Nanobody design against a bacterial C-type cytochrome

A phenylalanine that follows a proline in an acidic loop marks this site on the target, a bacterial C-type cytochrome. All structures and outcomes here come from computer prediction, and none from experiment.

Target sequence: MSEPITINGIIVPPLPTLDPGLVARGEPLYAQHCASCHGANLEGVPDWKIVQPDGKLLPPPHDSSGHTWHHPDDLLLSVIAEEGDPFISDMPGFREVLTNEEMIAILTFIKSSWGQEEREFQWWITARDQ

Starting nanobody: QVQLVESGGGLVQAGGSLRLSCAASGFTSRPRKLAWYRQAPGKEREWVAAILAKDDETRYADSVKGRFTISRDNAKNTVYLQMNSLKPEDTAVYYCNVKAINPRAILNEYWGQGTQVTVSA

Predicted starting complex, target first:
């Protein structure tokens, strides 16, 4: 049986398994909509941590080496859906292009690239905010 | 076909002023951010100023704040750079840059060919 996760004294339900159907659906959607900026292997761009001279942030990795897993599901889905601040980010909003189900599939595919510890931490952040 | 055509460059003495224009045509995407960059001989291209298409909010590089003003005229599809109190270190080729997003959420970046600004002592 899966065990509940406890971090900083806060207990949340066990880590859910990723739906293989959503992972499989999310992979081509990621390739089509995300990979040109975030990398086909979710690796981001070189020097992504360096703020550019005009204040812009570069596309980060979406695998365990980045910081995507530091954020709860609702925030990550809103980042995909909504256009960011144009002075800070070139990332478009996908609300007019992708359905909610397609965005969830993309996120599920991204989660499939994370290690166990990253998955558990991100789930803990998501579940504690419920 | 997208075209960005800069104009208004030239030779000016230090302390003088120039107004650069960038006429945009052929866009099927809506502009998101319009900007001026410059490149001095032997240096990397650097950002100078930007203006947002949605609300005309502006930002400037520290080296030009208080001296340069970016603006636009939507009716003419033109972005401007008013350059006052020019210094020899402002000598560069100035480039217009437009970032635009189409309805399919694809970002495209466009550059003009540049206009030379030379500031003599």
């Amino acid at each position: 049986m899966s065990e509940p996760i406890t971090i900083n004294g806060i207990i949340v339900p066990p880590l859910p398994t990723l739906d293989p159907g959503l992972v499989a659906r999310g992979e081509p959607l990621y390739a089509q909509h995300c990979a040109s900026c975030h990398g086909a292997n979710l690796e981001g761009v070189p020097d992504w941590k360096i703020v550019q001279p005009d204040g812009k942030l570069l596309p980060p990795p979406h695998d365990s080496s980045g910081h995507t897993w530091h954020h709860p599901d609702d925030l990550l889905l809103s980042v995909i859906a909504e256009e960011g601040d144009p002075f800070i980010s070139d990332m478009p909003g996908f609300r007019e292009v992708l359905t909610n189900e397609e965005m969830i599939a993309i996120l599920t595919f991204i989660k499939s690239s994370w290690g166990q510890e990253e998955r558990e931490f991100q789930w803990w952040i998501t579940a504690r905010d419920q | 076909q997208v075209q960005l055509v800069e104009s208004g460059g030239g030779l000016v003495q230090a302390g003088g002023s120039l107004r650069l224009s960038c006429a945009a045509s052929g866009f099927t995407s809506r502009p998101r951010k319009l900007a001026w960059y410059r490149q001095a001989p032997g240096k990397e291209r650097e950002w100078v100023a930007a203006i947002l298409a949605k609300d005309d909010e502006t930002r400037y590089a520290d080296s030009v704040k208080g001296r340069f003003t970016i603006s636009r005229d939507n009716a003419k599809n033109t972005v401007y750079l008013q350059m006052n109190s020019l210094k020899p270190e402002d000598t560069a080729v100035y480039y217009c840059n437009v970032k635009a997003i189409n309805p399919r959420a694809i970002l495209n970046e466009y550059w003009g060919q540049g206009t030379q600004v030379t500031v003599s002592a």

Numbering runs sequentially along each chain and follows no antibody scheme. Mutations are always in the nanobody. Each trial is built on and compared with the running best, initially the starting design, in which CDR2 meets that phenylalanine, target F87, CDR1 faces target E83 and P86, and CDR3 lies along target D90, P92 and F94.

Trial 1, R59T + P103W, is far less likely to bind, by the model. R59 in CDR2 rests against target F87, while P103 in CDR3 only grazes target V97. The variant has no reliable placement on the target. Threonine may be too short to cover the phenyl ring, though the bulky tryptophan could also be responsible.

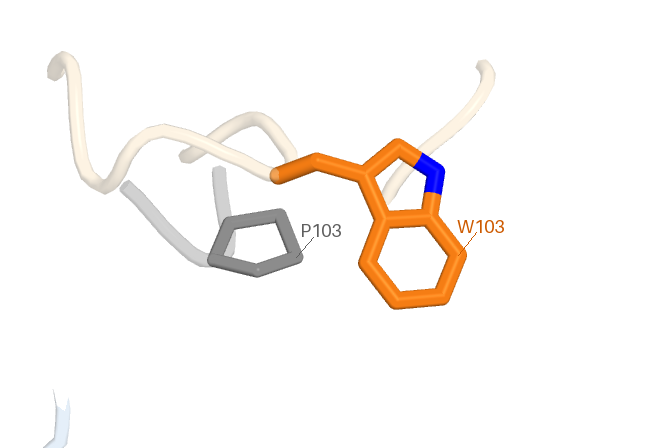
P103W laid onto the earlier pose, with the old side chain gray and the new one orange; target residues, blue in these close-ups, are too distant to be drawn here. Throughout, dashed lines are the polar contacts of just the one model drawn; a bond that most other predictions lack is treated as absent in the text.

With R32S + P103M in trial 2, computed binding drops sharply. R32 in CDR1 lies against target E83 and P86, forms a salt bridge with E83, and hydrogen-bonds to the backbone of target G84 and S89. Serine has neither the charge nor the reach for this, a plausible reason why no dependable pose emerges, although P103 changes too.

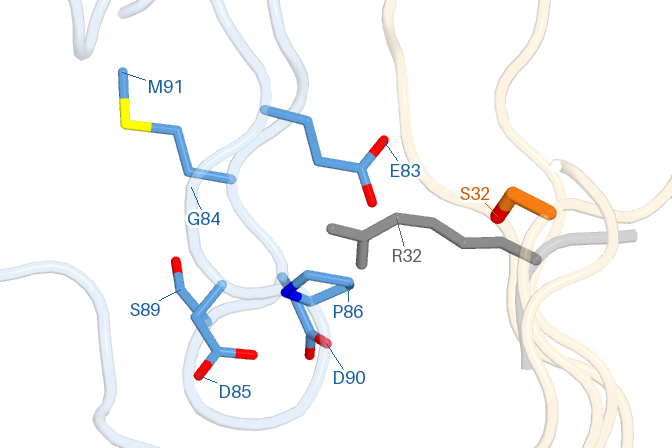
R32S with target E83, G84, P86 and S89.

Trial 3 makes A105G + L107F in CDR3 and ranks far lower. A105 sits against target P92 and F94, and L107 against target D90. Glycine removes the methyl group and loosens the backbone, while phenylalanine adds a rigid ring. Either might unsettle the loop, and the model finds no convincing complex.

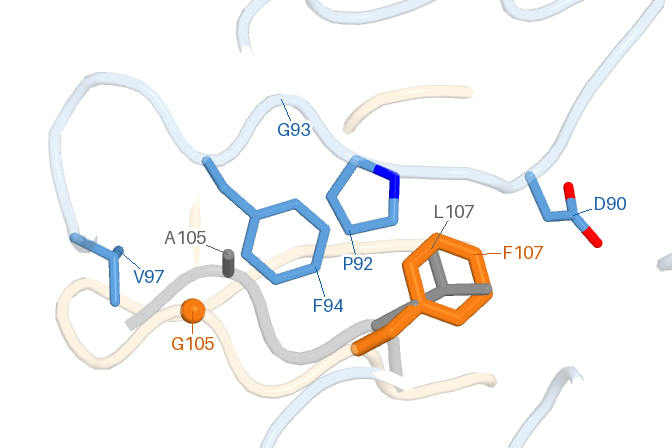
A105G + L107F laid onto the earlier pose, with target D90, P92 and F94.

In trial 4, P31I + D55N, computed binding goes up. Neither position 31 in CDR1 nor 55 in CDR2 touches the target consistently, before or after, so the contacts do not explain the gain. Freeing the CDR1 backbone or removing a negative charge opposite an acidic site might help indirectly. Both mutations enter the running best.

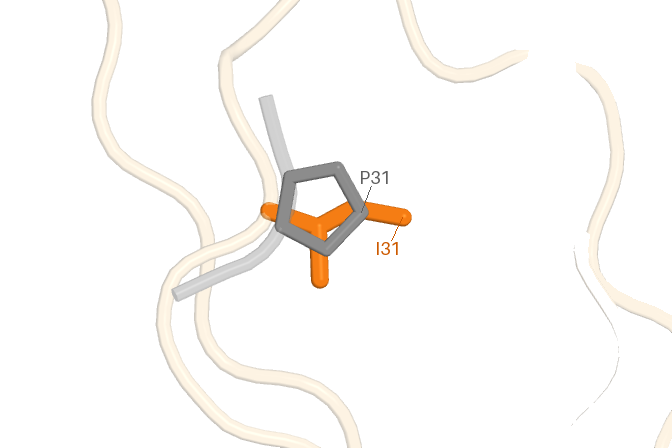
P31I, with no target residue near enough to be drawn.

K33F + L52I, trial 5, ranks far lower. K33 in CDR1 hydrogen-bonds to the backbone of target P86 and leans on target F87. Phenylalanine touches both, along with target K56, but cannot make the hydrogen bond. In CDR2, I52 meets target P86 and F87 just as L52 does. The lost bond and positive charge are the likelier cause, though isoleucine's different shape may contribute.

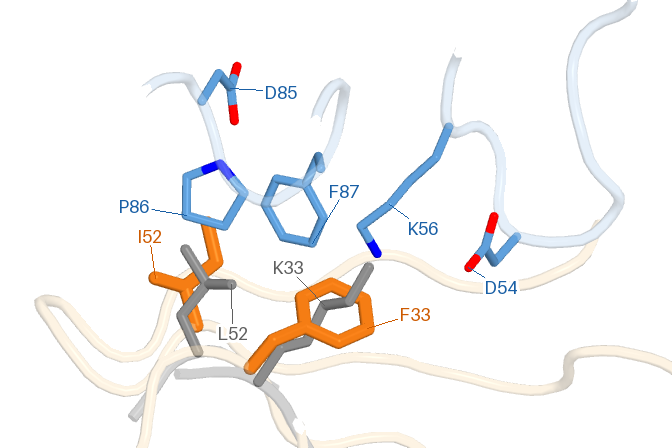
K33F + L52I with target K56, P86 and F87.

Trial 6, T58I + R59L, is much less likely to bind, by the model, and yields no trustworthy pose. Of these CDR2 residues, T58 only brushes target F87, whereas R59 lies against it. Leucine is hydrophobic but lacks arginine's length and charged tip, so a greasy side chain alone may not be enough here.

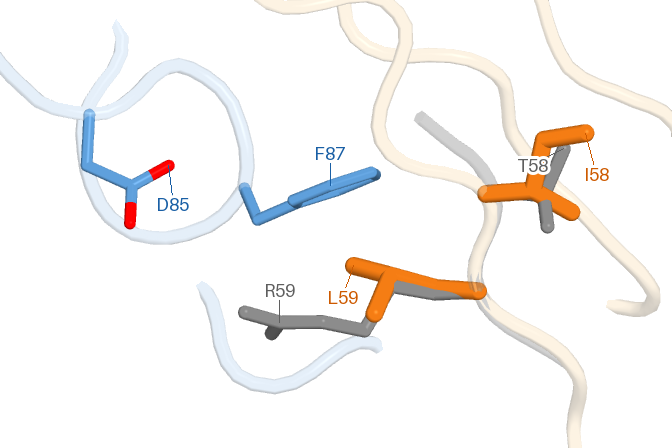
T58I + R59L laid onto the earlier pose, with target D85 and F87.

Computed binding falls steeply in trial 7, E57I + A105G. E57 in CDR2 is another residue lining target F87, and A105 contacts target P92 and F94. The mutations thus alter both sides of the interface, and the pose becomes uncertain. A105G is shared with trial 3, which casts suspicion on it without isolating it.

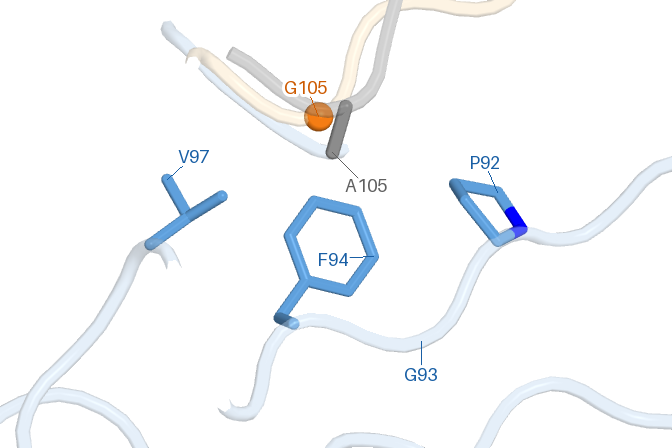
A105G with target P92, G93, F94 and V97.

R104Y + A105L ranks far lower in trial 8, with no settled placement. R104 in CDR3 has only slight contact with target V97, but tyrosine removes its positive charge. Leucine puts a much larger group against target P92 and F94. Together with the glycine variants, this suggests a space that fits alanine closely.

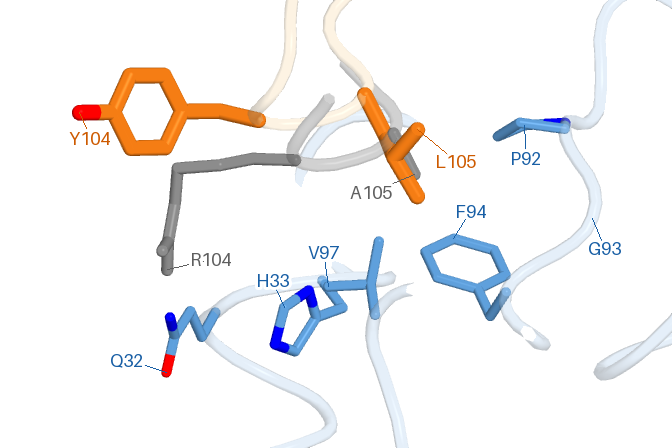
R104Y + A105L with target P92, F94 and V97.

Trial 9 introduces P103Q + L107H, and computed binding goes down a long way. P103 is marginal to the interface, near target V97, but its ring may hold CDR3 in shape. Histidine, like phenylalanine earlier, puts a flat ring where L107 meets target D90. Without a reliable pose, neither explanation can be preferred.

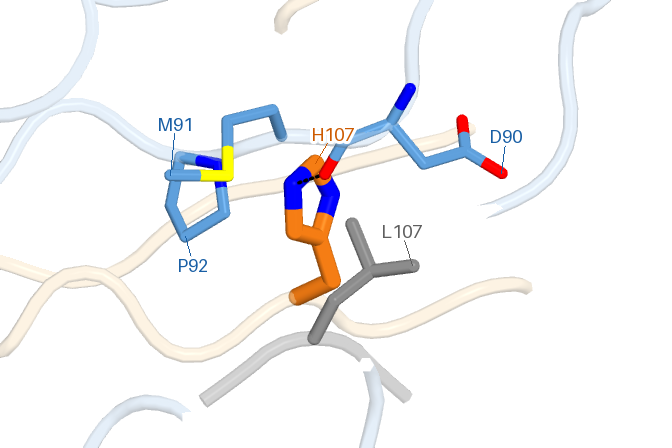
L107H with target D90, M91 and P92.

By the model, P103V + A105D in trial 10 is far less likely to bind. Valine gives up the proline's backbone restraint near target V97. Aspartate brings extra size and a charge to the nonpolar surface of target P92 and F94, where it would probably be costly to bury. The complex is no longer predicted with confidence.

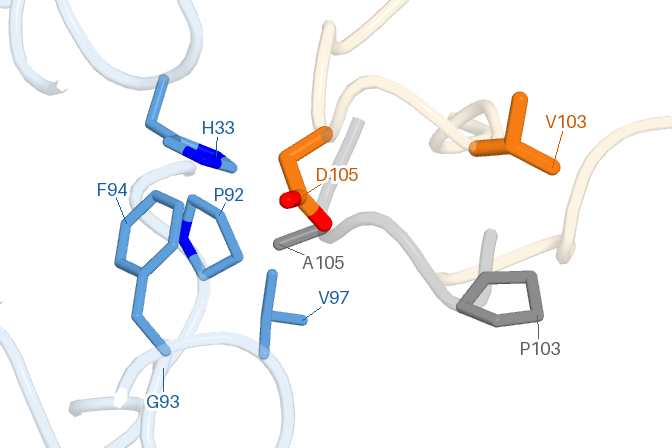
P103V + A105D with target P92, F94 and V97.

Trial 11, I31L + A50F, ranks higher. Position 31 still makes no consistent contact. A50 in CDR2 hardly reaches target F87, whereas F50 lies against both that ring and target D54, and the nanobody's R59 gains a hydrogen bond to the D54 backbone. The new ring probably fills a gap between two target loops, though I31L may share the credit. Both mutations are carried forward with D55N.

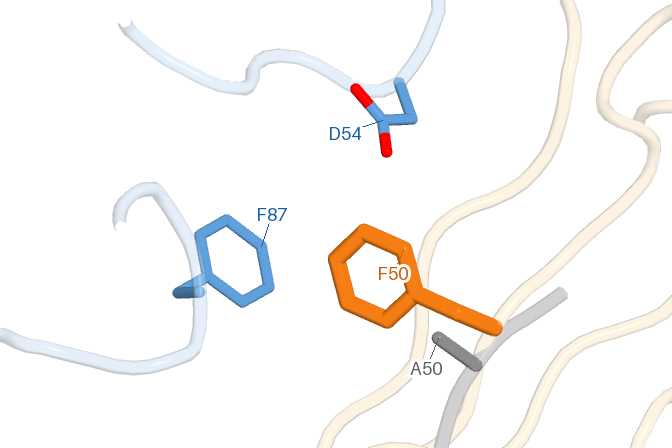
A50F with target D54 and F87.

For trial 12, L52W + A105V, computed binding is much lower and the pose is unresolved. L52 already fits against target P86 and F87, and tryptophan demands a very different shape. Even valine may be too large where A105 meets target P92 and F94. Crowding at either spot could account for the result.

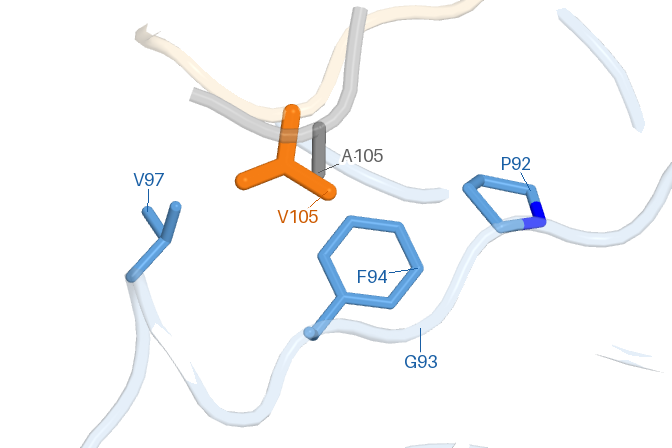
A105V with target P92, G93, F94 and V97.

F50P + I101Y, trial 13, ranks far below the running best. Proline removes the ring touching target D54 and F87 and may distort the strand leading into CDR2. In CDR3, tyrosine replaces I101's compact contact with target P92 with a longer, polar-tipped ring. The model cannot place the variant reliably, and either change may be responsible.

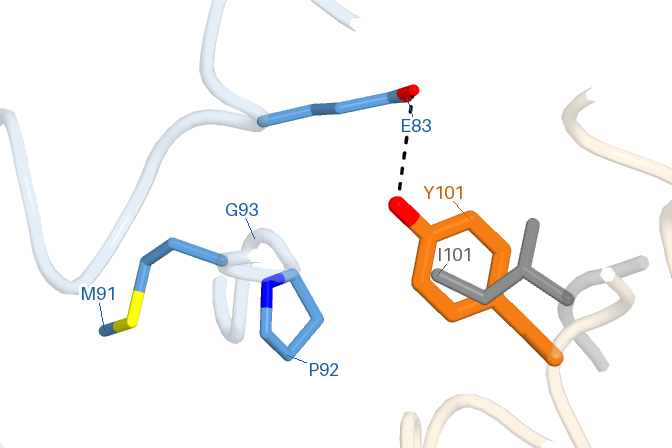
I101Y with target E83, M91, P92 and G93.

Trial 14 combines F50Y + A105I and is far less likely to bind, by the model, with no credible pose. Tyrosine adds only a hydroxyl to the ring beside target D54 and F87, while isoleucine greatly enlarges the side chain facing target P92 and F94. Earlier results at 105 make isoleucine the stronger suspect, leaving tyrosine's own effect unknown.

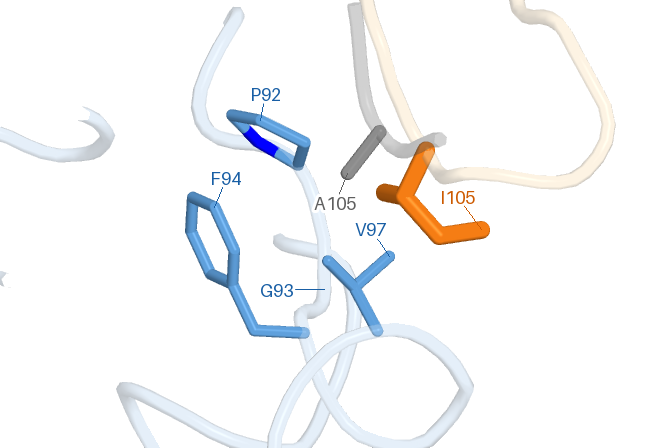
F50Y + A105I laid onto the earlier pose, showing A105I with target P92, F94 and V97.

Computed binding drops heavily with R59S + A105I in trial 15. R59 now contacts target D54 as well as F87 and hydrogen-bonds to the D54 backbone, a span serine is unlikely to cover. Isoleucine may again disturb the fit against target P92 and F94. No dependable complex is predicted.

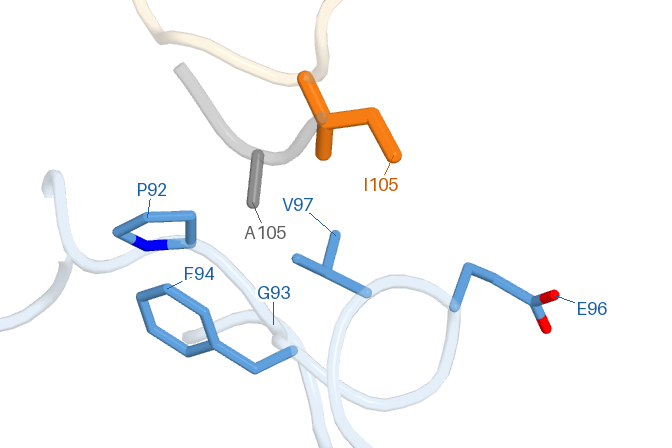
A105I laid onto the earlier pose, with target P92, F94, E96 and V97.

Trial 16, L52Q + R59K, ranks far lower and leaves the pose in doubt. Glutamine puts a polar amide where L52 covers target P86 and F87. Lysine keeps R59's charge but lacks the flat guanidinium group, which may matter for both the contact with target F87 and the bond to target D54. Their effects cannot be separated.

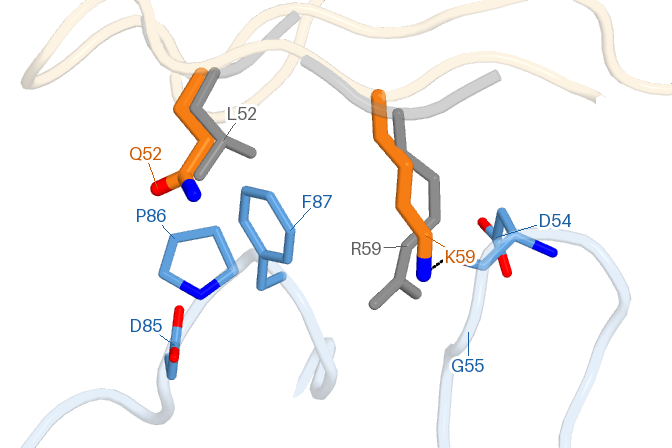
L52Q + R59K with target D54, P86 and F87.

The best design overall is that of trial 11, which differs from the start by P31L + A50F + D55N. It ranks far higher than the starting nanobody, and its interface is predicted with confidence.

Final nanobody: QVQLVESGGGLVQAGGSLRLSCAASGFTSRLRKLAWYRQAPGKEREWVAFILAKNDETRYADSVKGRFTISRDNAKNTVYLQMNSLKPEDTAVYYCNVKAINPRAILNEYWGQGTQVTVSA

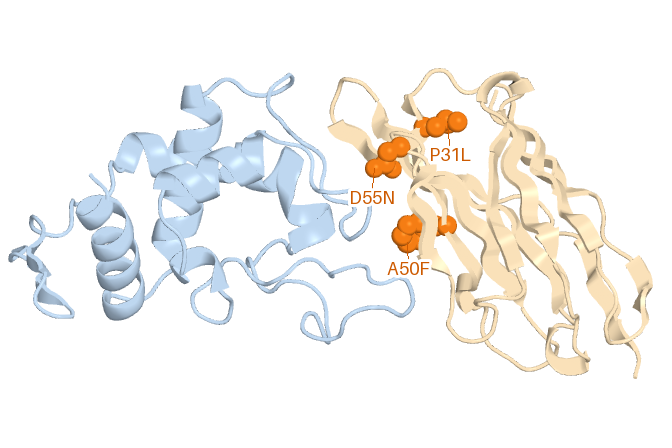
The whole final complex, with the target pale blue, the nanobody pale orange and the side chains that differ from the start as orange spheres.

The predictions favor a binder that surrounds target F87, using an aromatic ring at 50, leucine at 52, arginine at 59 and the side chain of E57. The nanobody's F50, R59 and framework W47 also engage the neighboring loop at target D54. The site's acidic residues are met by long, positive side chains: R30 and R32 pair with target E83, and K99 with target D90, despite lying near target K56. The nanobody's R32 and K33 also donate hydrogen bonds to the target backbone. CDR3 supplies a close aliphatic fit, with I101 on target P92, a small A105 on target P92 and F94, and L107 on target D90.

The predictions favor adding bulk where contact is slight beside target F87, as at 50, and they allow changes at the noncontacting positions 31 and 55. They argue against replacing A105, R59, L52 or P103, stripping the basic side chains from 32 and 33, or putting rings at 101 and 107. Because every trial pairs two mutations, these preferences are inferences, best supported where several different replacements point the same way.